Mutating an antibody against cyclic pyranopterin monophosphate synthase

The target is bacterial cyclic pyranopterin monophosphate synthase: MNKNNKLEDSLNKIFTTSDYKMVDVSSKEVTHRKALATGEIILGSQIIEMVKTKKMPKGDPLSIAEISGINGAKKTSELIPLCHPLPLNHISVHTEINETNYSIIVYCLVSANSKTGVEMEALSGVNSALLTIYDLSKIVEPNLKITNTKLLVKSGGKKGLWINPDGIPDKIKNTLDL

The starting antibody Fv, with its heavy (HC) and light (LC) chains each numbered sequentially: VH: QVQLVQSGAEVKKPGSSVKVSCKASGGSILPSPISWVRQAPGQGLEWMGWILLFFDKTNYAQKFQGRVIITADESSNTAYMELNSLKSEDTAVYYCAKSPPLFLGSSRDNLGGAIDIWGQGTMVTVSS VL: DIVLTQTPLSLPVSLGDQASISCRSSQSLLDSDGNTYLHWYLQKPGQSPKLLIYKVSNRYSGVPDRFSGSGSGTDFTLKISRVEAEDLGVYFCSQTKNYTIATFGAGTKLELK

The two are predicted to dock like this:
Amino acid sequence: MNKNNKLEDSLNKIFTTSDYKMVDVSSKEVTHRKALATGEIILGSQIIEMVKTKKMPKGDPLSIAEISGINGAKKTSELIPLCHPLPLNHISVHTEINETNYSIIVYCLVSANSKTGVEMEALSGVNSALLTIYDLSKIVEPNLKITNTKLLVKSGGKKGLWINPDGIPDKIKNTLDL
Amino acid sequence: QVQLVQSGAEVKKPGSSVKVSCKASGGSILPSPISWVRQAPGQGLEWMGWILLFFDKTNYAQKFQGRVIITADESSNTAYMELNSLKSEDTAVYYCAKSPPLFLGSSRDNLGGAIDIWGQGTMVTVSS
Amino acid sequence: DIVLTQTPLSLPVSLGDQASISCRSSQSLLDSDGNTYLHWYLQKPGQSPKLLIYKVSNRYSGVPDRFSGSGSGTDFTLKISRVEAEDLGVYFCSQTKNYTIATFGAGTKLELK
């Protein structure tokens, strides 16, 4: 085998043994894309009362988590290796207290004009916010649980609007005639 | 804090149309319902319809179906209400109004769909 | 269609009086989620409406605790424990049970005797 054939065979092995790639989107159109994701951290009644009364040792975890979620959405392709880096039009992160479960629920909404969807950006925003709440809360109680992380809605691209059948409250589905 | 600023007062002739703008600052209109509510002089509040831009959904009160068009633009963060075929009884103050995002699961945080932010109102006078 | 009926339509008061405003719904505003979707707004002269009370009894941020709401099902009451000059204006009840159509009561004008 001459040197040129040996090099070519080696390169072919590299390409044939790696199934992972960032998908080529050069032929896709730029469209307006939106995504909404959610997740939850179960904190227990002590931490929830401290959040409500502003007595958390490291400050208000809700405000810091919202900022961290925005930053996390921006950093998605740095964390998720096969995601395309995307310029985002809008990121908002919302937190709410669930007094029934003694938890904080996080929502992250993202929009972009892009060739790929923004669902991973919305999910990364949620997870970054939840980890921030975990970090600020663990000094009070280390036994915390992040759960229920999921995509709720995406829109744009060829398939249009998608709604998670398990995620959107019935009242909102009825309001939207879904 | 979110604020809604509406376009200025208008004087219109019967049969014409009006388009009122509502620009939000301090937060995006994308996730939130934007309603239009009018008030004729000396009268109560009358809901005209709403838009939820994130879902590309609109809904209109039956009284205004076919005459009202509610739109919004994410990039300018502005909602619009257009009322066509104006009559003298359309003389009113027109408000845009914002509720918290519907996807917030706790009714405390979404206020049960109540309106927490109102624009300043736009007087539309229809006279010949 | 849900109709809201307010009484009285006009309520003359002196400053310092207790005031009580009633709102009756043609249908129950209790939803299957356990929440009741009745709200109260105040419109002062020359101003936009402002939210006072959401979901029967919850005071919105910045609303003084002299305002309280109560009721269930179809019958609701807004109370002002001691009327102040800044409380004068028109009070509206409103419902959002089905989000797609909001309705308002006709209003109750709180005014000086």
């Amino acid at each position: 085998m001459n040197k040129n054939n040996k090099l070519e065979d080696s390169l072919n092995k590299i390409f044939t043994t790696s199934d992972y790639k960032m998908v080529d989107v050069s032929s896709k159109e730029v469209t307006h894309r939106k995504a909404l994701a959610t997740g939850e951290i179960i904190l227990g009644s002590q931490i929830i009362e401290m959040v409500k009364t502003k007595k958390m040792p490291k400050g208000d975890p809700l405000s810091i988590a919202e900022i961290s979620g925005i930053n996390g959405a921006k950093k998605t392709s740095e964390l998720i290796p096969l995601c395309h880096p995307l310029p985002l039009n809008h990121i908002s992160v919302h937190t709410e207290i669930n007094e029934t479960n003694y938890s904080i629920i996080v929502y992250c909404l993202v929009s972009a004009n892009s060739k790929t969807g923004v669902e991973m950006e919305a999910l990364s925003g949620v997870n970054s916010a939840l980890l921030t709440i975990y970090d600020l809360s663990k000094i009070v109680e280390p036994n915390l649980k992040i759960t229920n992380t999921k995509l709720l809605v995406k829109s744009g691209g060829k398939k249009g609007l998608w709604i998670n059948p398990d995620g959107i409250p019935d009242k909102i589905k009825n309001t939207l005639d879904l | 804090q979110v604020q809604l600023v509406q376009s200025g007062a208008e004087v219109k002739k019967p049969g014409s149309s009006v388009k009122v703008s509502c620009k939000a600052s301090g937060g995006s209109i994308l996730p939130s319902p934007i309603s239009w509510v009018r008030q004729a002089p000396g009268q109560g509040l009358e809901w005209m319809g709403w838009i939820l831009l994130f879902f590309d959904k609109t809904n209109y009160a039956q009284k205004f179906q076919g005459r009202v068009i509610i739109t919004a633009d994410e990039s300018s963060n502005t909602a619009y209400m257009e009322l066509n075929s104006l009559k003298s009884e359309d003389t009113a103050v027109y408000y845009c109004a914002k509720s918290p995002p519907l996807f917030l699961g706790s009714s405390r945080d979404n206020l049960g769909g109540a309106i927490d932010i109102w624009g300043q109102g736009t007087m539309v006078t229809v006279s010949s | 269609d849900i109709v809201l009926t307010q009484t009285p339509l006009s309520l003359p008061v002196s400053l310092g009086d207790q005031a009580s405003i009633s709102c009756r719904s043609s249908q129950s505003l209790l939803d299957s989620d356990g929440n009741t979707y009745l709200h109260w707004y105040l419109q002062k002269p020359g101003q936009s409406p402002k939210l006072l009370i959401y979901k029967v009894s919850n005071r919105y941020s910045g609303v003084p605790d002299r305002f309280s709401g109560s009721g269930s099902g179809t019958d609701f009451t807004l109370k002002i424990s001691r009327v102040e000059a800044e409380d004068l204006g028109v009070y509206f009840c409103s419902q959002t049970k089905n989000y797609t159509i909001a309705t308002f009561g006709a209003g109750t004008k709180l005014e000086l005797k």

Every structure and binding outcome here comes from computation rather than measurement.

Is the HC S107A/LC N98S mutant a weaker or stronger partner for the target? Much weaker, the prediction suggests. Neither original residue holds a steady contact. HC Ala107 now meets the target's Leu62 and LC Ser98 grazes its Asn174, but the antibody shifts, breaking the hydrogen bonds from HC Glu74 to target His32 and from HC Phe103 to target Tyr107. Even residues without contacts may help position a loop.

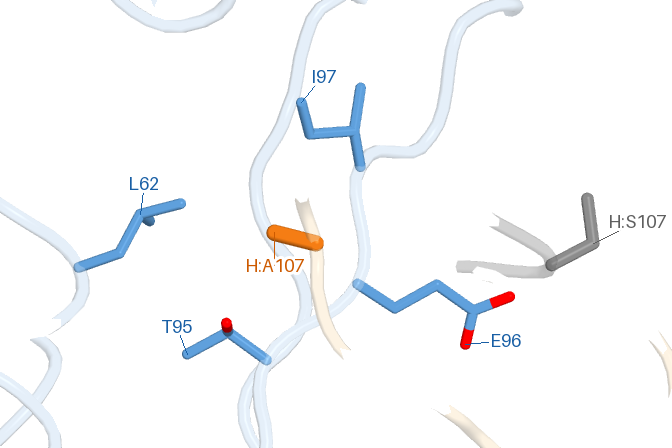
HC S107A near target Leu62 and Glu96, with the old binder laid onto the new pose, the old side chain gray, the new one orange and target residues blue. These views use one predicted model apiece and draw its polar contacts as dashes; the discussion ignores those that don't recur across predictions.

Is there any binding benefit from HC P31I/L52I? None, and the predicted cost is large. In CDR-H1, Ile31 rests on target Leu109 as proline did, while position 52 in CDR-H2 still only brushes target Leu176. The contacts don't explain the loss.

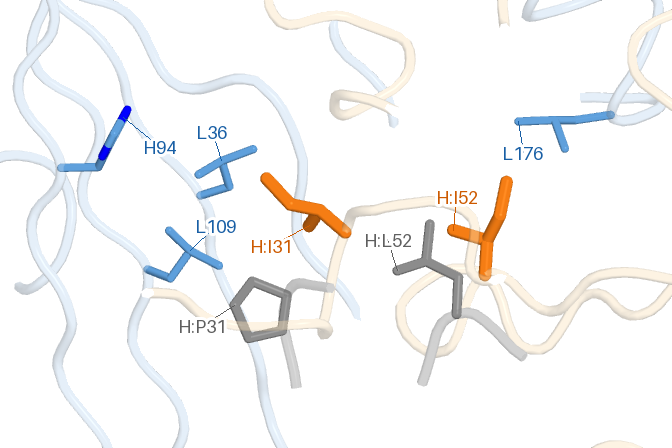
HC P31I/L52I with target Leu36, His94, Leu109 and Leu176.

Is binding gained or reduced with HC K57R/LC D31E? Neither; it is predicted to stay about level. HC Arg57 keeps lysine's contact with target Leu176 and adds a hydrogen bond to its backbone, while LC Glu31 loses aspartate's salt bridge to target Lys171. The effects may cancel, and the starting antibody remains the best design so far.

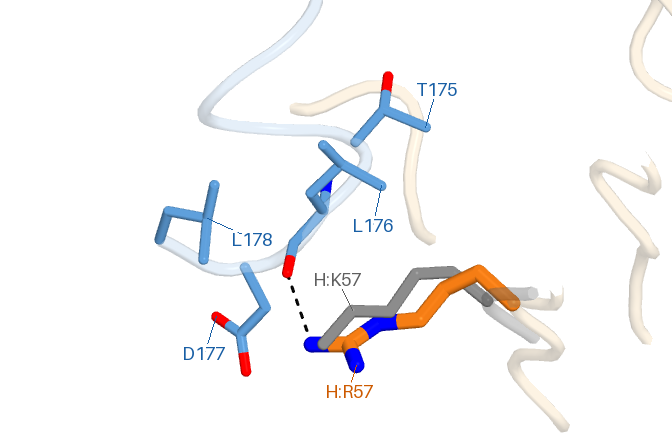
HC K57R beside target Thr175, Leu176 and Asp177.

Does HC L53P/G105K/R108K make a weaker or stronger partner? Stronger, the model suggests, and all three mutations carry forward. Pro53 preserves the backbone hydrogen bond to target Lys34. In CDR-H3, Lys105 keeps glycine's backbone bond to target Glu96, and position 108 still has no steady partner. HC Pro31 gains contact with target His94, while HC Phe55 leaves target Ile163. A positive charge near Glu96 could help, but no mutation can take sole credit.

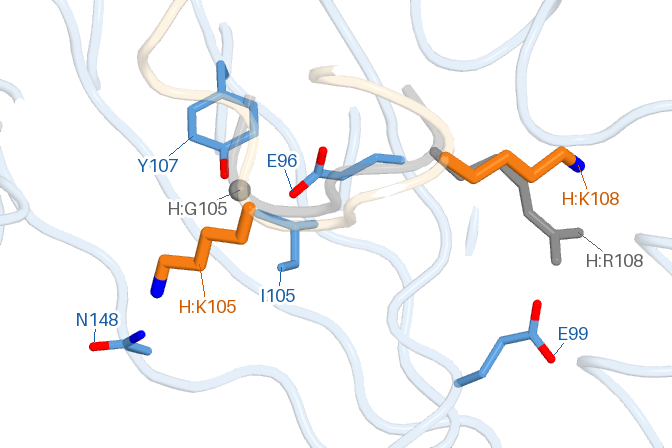
HC G105K/R108K with target Glu96, Glu99, Ile105 and Tyr107.

Any benefit from HC P31E/K105L/S106R? No, a heavy predicted liability. Glu31 adds hydrogen bonds to the target's His90, Ser92 and His94, and Arg106, replacing a barely engaged serine, bonds to its Asn98. However, Leu105 abandons the backbone bond to target Glu96 for contact with Pro169 and Ile172. The new bonds may not repay that loss, or the cost of placing a charge against target Leu109.

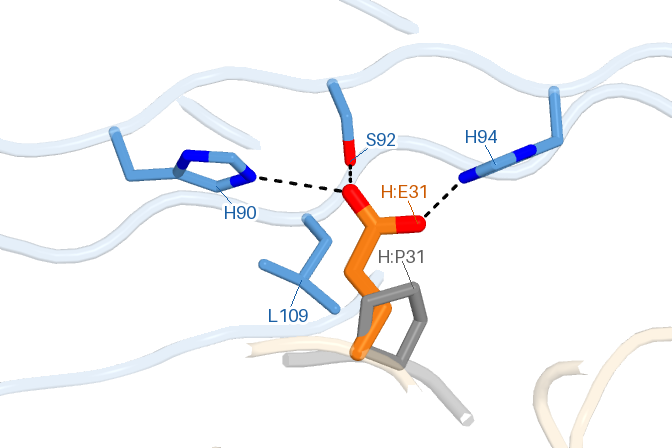
HC P31E among target His90, Ser92, His94 and Leu109.

Is binding gained or reduced with HC P53M/LC T96I? Gained, by prediction, making this the best design so far. HC Met53 keeps the backbone bond to target Lys34, and LC Ile96 loses threonine's faint touch on target Lys171, so the effect is probably indirect. HC Pro31 and HC Phe55 gain contact with the target's Leu109 and Ile172 respectively, and HC Asn59 bonds to its Thr175. Some contacts go, including HC Trp50's with Thr175.

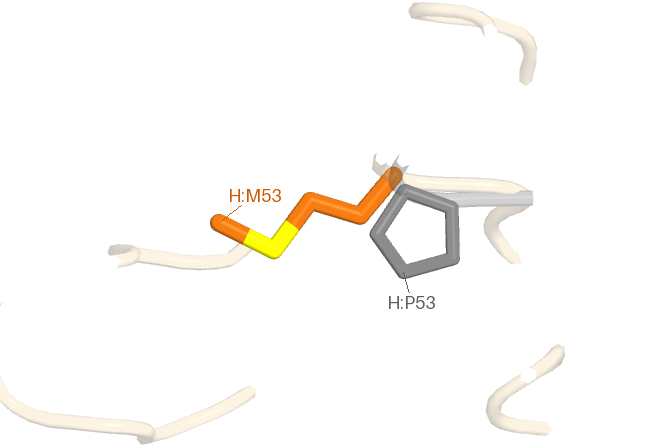
HC P53M, with no target residue near enough to draw.

Is HC L30T/K105E/LC N98Y a weaker or stronger partner? Far weaker, as modelled. HC Thr30 retains target Leu109 but loses His90, and LC Tyr98, like asparagine, only skims the helix around target Thr175. HC Glu105 keeps its backbone bond to target Glu96 but loses Tyr107 and Ile105, and brings a negative charge near an acidic residue. That may hurt, as may HC Phe54's lost bond to target Lys34.

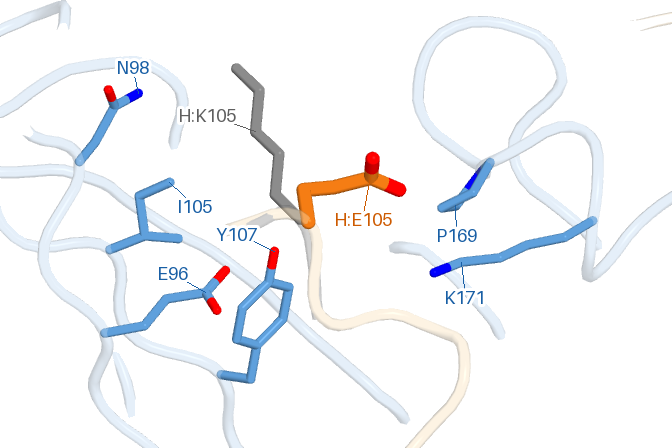
HC K105E with target Glu96, Ile105, Tyr107 and Pro169.

Does HC L104Y/LC Y99S bring any benefit? None; predicted binding falls sharply, and the complex cannot be modelled reliably. HC Leu104 had rested on the target's Glu96 and Tyr107. LC Tyr99, in CDR-L3, had covered its helical Lys171, Ile172 and Thr175, a surface that serine is probably too small to span.

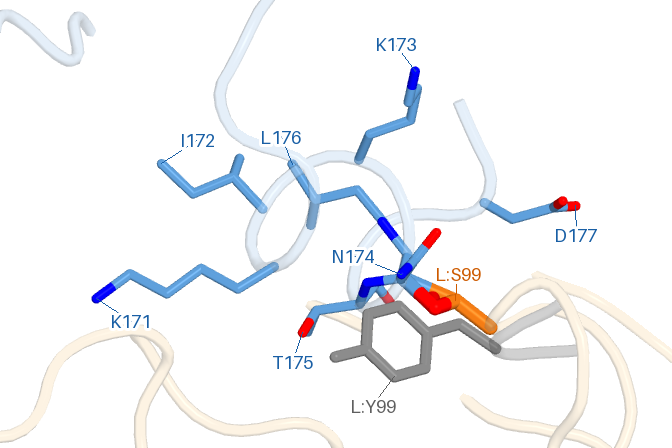
LC Y99S beside target Lys171, Ile172 and Thr175.

Is binding gained or reduced with HC L30G/F54L/K57G? Greatly reduced in the prediction, and the antibody docks differently. Gly30 loses the target's His90 and Leu109, while Gly57 gives up Leu176 and a salt bridge to Asp177. Phe54 had nestled among target Lys34, Ala35, Leu36, Leu109 and Val153, whereas Leu54 lands on Ile172 and Leu178. Removing so much side chain plausibly unseats both loops.

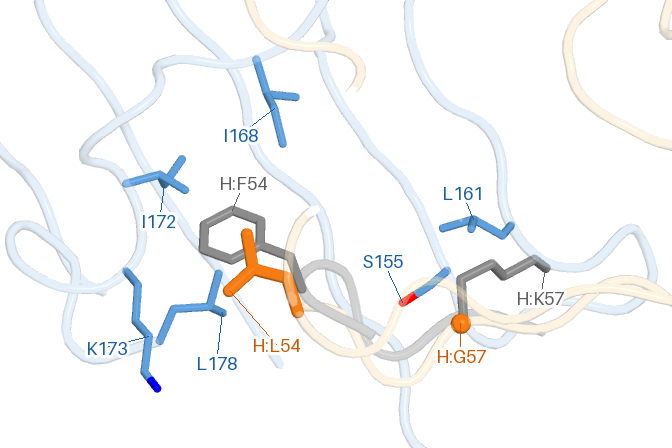
HC F54L/K57G near target Leu161, Ile172 and Leu178, with the old binder laid onto the new pose.

Is HC L102P/K105S/LC Y99S weaker or stronger? Much weaker, it is predicted. HC Pro102 loses leucine's contact with target Ile172, and LC Ser99 hardly reaches the helix that tyrosine covered. HC Ser105 adds a side-chain bond to target Glu96 but loses Ile105 and Tyr107. Stripping nonpolar cover from the helix is a likely cost.

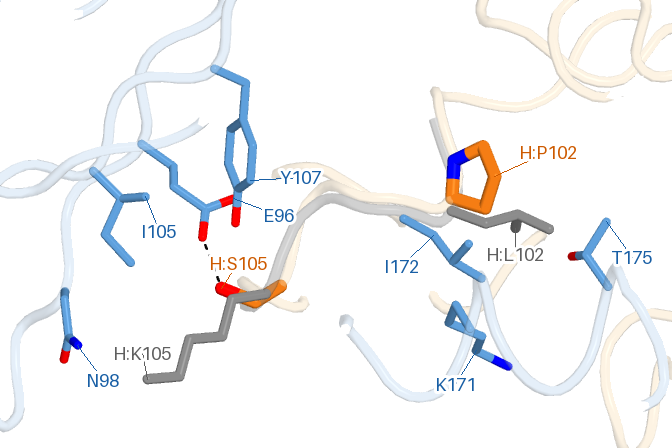
HC K105S/L102P with target Glu96, Tyr107, Lys171 and Ile172.

Is there a benefit from HC P31G/D109S? No, the computed loss is large, with no dependable binding arrangement. Removing Asp109 should ease repulsion from target Glu96, but glycine lacks the ring that Pro31 set against target His94 and Leu109. It may also loosen CDR-H1.

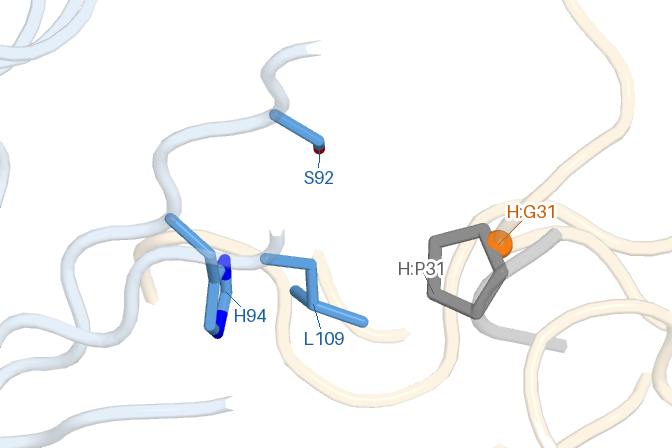
HC P31G near target Ser92, His94 and Leu109.

Is binding gained or reduced with HC F54I/D109K? Sharply reduced, by prediction, and the antibody's placement is uncertain. Lys109 could in principle complement target Glu96, which aspartate could not. But isoleucine may fill Phe54's place between target Lys34, Leu109 and Val153 poorly, which would fit the earlier result with leucine.

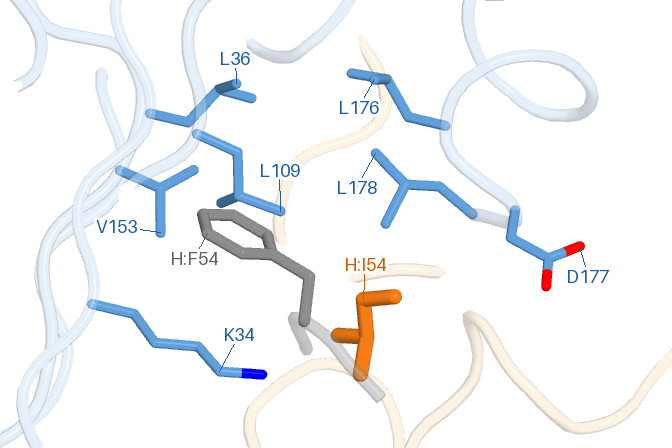
HC F54I among target Lys34, Leu36, Leu109 and Val153.

Does HC D56Y/LC T100L make a weaker or stronger partner? A far weaker one, the model indicates. HC Tyr56 lies against target Lys34 but cannot replace aspartate's salt bridge. LC Leu100 touches target Thr175 as threonine did, while neighboring LC Tyr99 stops resting against that residue. Either the lost charge pair or crowding could be responsible.

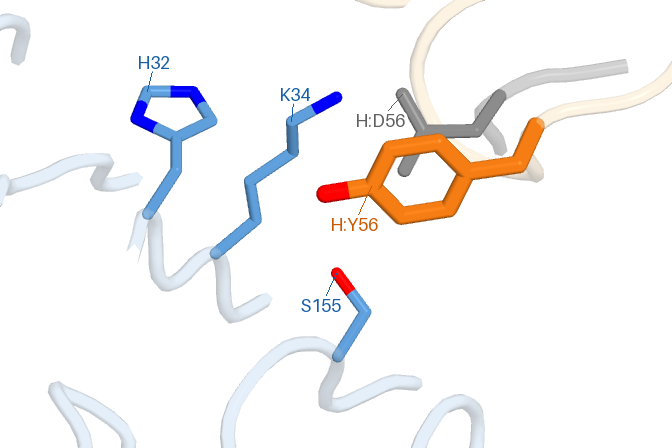
HC D56Y with target His32, Lys34 and Ser155.

Any binding benefit from HC K57R/P101T/LC Y99G? None; it is a major predicted liability, with no trustworthy complex. HC Lys57 had met target Leu176 and Asp177, though arginine appeared tolerated there earlier. HC Pro101 only grazed target His94 but may shape CDR-H3. Suspicion falls again on removing LC Tyr99's ring from the target helix.

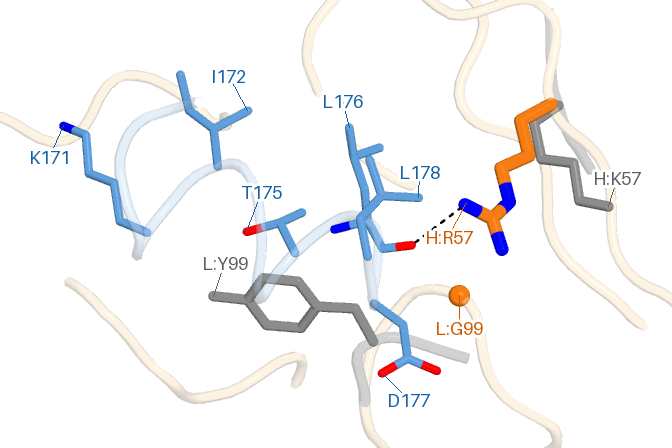
HC K57R/LC Y99G along target Lys171, Ile172, Thr175, Leu176 and Asp177.

Is binding gained or reduced with HC S28Q/F55Y/F103M? Predicted binding is much reduced, and the docking is unreliable. Ser28 had touched target His90. Tyr55 adds a hydroxyl where phenylalanine met the target's nonpolar Val153, Ile172 and Leu176. Met103 replaces a ring that lay across target Leu36, His94, Tyr107 and Leu109. Any of these could spoil the fit.

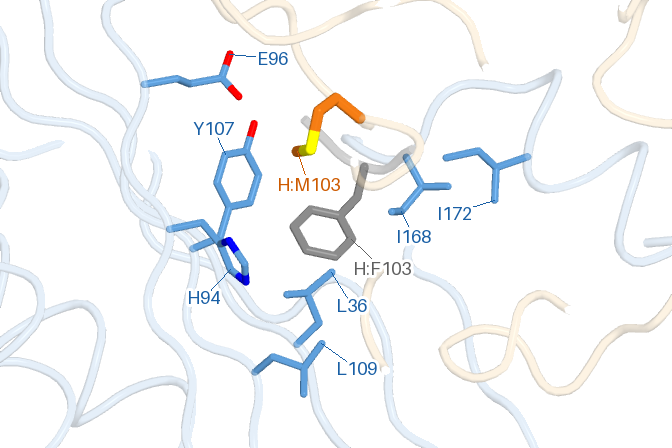
HC F103M with target Leu36, His94, Tyr107 and Leu109, the mutant laid onto the earlier design's pose.

Is HC K105G/LC N98S a weaker or stronger partner? Far weaker, in the model. HC Gly105 keeps the backbone bonds to target Glu96 and Tyr107 but loses Ile105. LC Ser98 gains a backbone bond to target Thr175, yet HC Asn59 loses its own, and HC Pro31 and Phe103 leave target His94. LC N98S also featured in the first mutant, so the blame cannot be pinned on losing lysine.

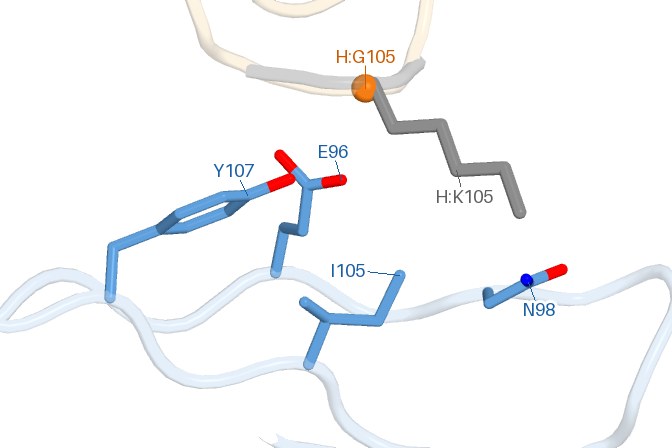
HC K105G near target Glu96, Asn98, Ile105 and Tyr107.

Does HC L102F/S106Q offer any benefit? Yes, a predicted benefit, and both mutations are kept. Phe102 holds target Ile172 as leucine did and also reaches Leu36, linking the helix to a strand. Gln106 retains the backbone bond to target Glu96 and lays its longer side chain along Glu96 and Asn98. This added coverage seems to outweigh small losses, such as HC Leu30's contact with target His90.

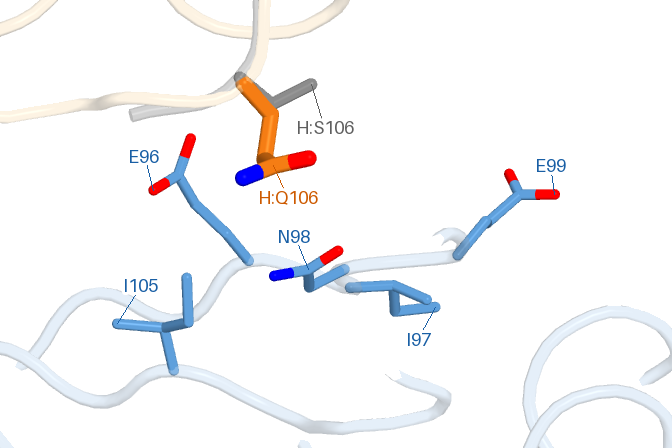
HC S106Q beside target Glu96, Ile97 and Asn98.

That mutant is the best design overall, with a confidently modelled interface and predicted binding far above the start. It carries HC L53M/L102F/G105K/S106Q/R108K and LC T96I: VH: QVQLVQSGAEVKKPGSSVKVSCKASGGSILPSPISWVRQAPGQGLEWMGWILMFFDKTNYAQKFQGRVIITADESSNTAYMELNSLKSEDTAVYYCAKSPPFFLKQSKDNLGGAIDIWGQGTMVTVSS VL: DIVLTQTPLSLPVSLGDQASISCRSSQSLLDSDGNTYLHWYLQKPGQSPKLLIYKVSNRYSGVPDRFSGSGSGTDFTLKISRVEAEDLGVYFCSQIKNYTIATFGAGTKLELK

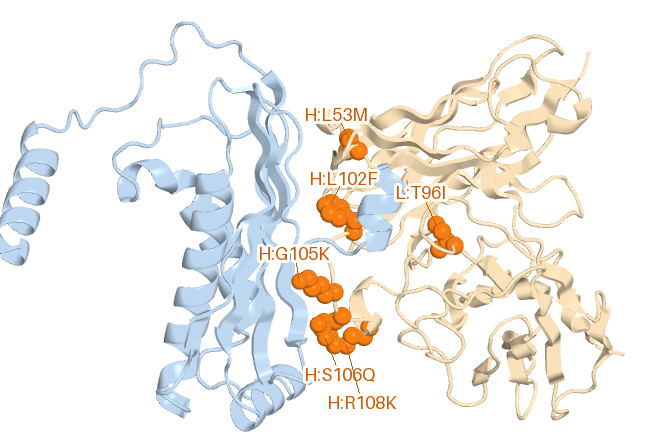
The final complex, with the target pale blue, the binder pale orange and side chains that differ from the start as orange spheres.

The predictions favor broad aromatic cover of the target's strands and adjoining helix. HC Phe54 sits on target Lys34, Leu109 and Val153, HC Phe55 on Val153, Leu161 and Leu176, HC Phe102 on Leu36 and Ile172, and HC Phe103 on Leu36, His94 and Tyr107. LC Tyr99 covers the target's Lys171 and Ile172, while HC Leu30 and Pro31 supply nonpolar contact with its Leu109.

Around that core, the models favor backbone bonds to target Glu96 from HC 105 and 106, with lysine and glutamine there in the best design. Acidic side chains suit the edges, where HC Glu74 bonds to target His32 and Ser111, and LC Asp33 pairs with target Lys171.

They disfavor mutants that remove the ring at HC 54, HC 103 or LC 99, or replace HC Leu30, Pro31, Asp56, Lys105 or LC Asn98. Since mutations always came in groups, each of those warnings is an inference. Extra hydrogen bonds are no guarantee of better predicted binding, and the gains came in mutants that kept the aromatic core intact.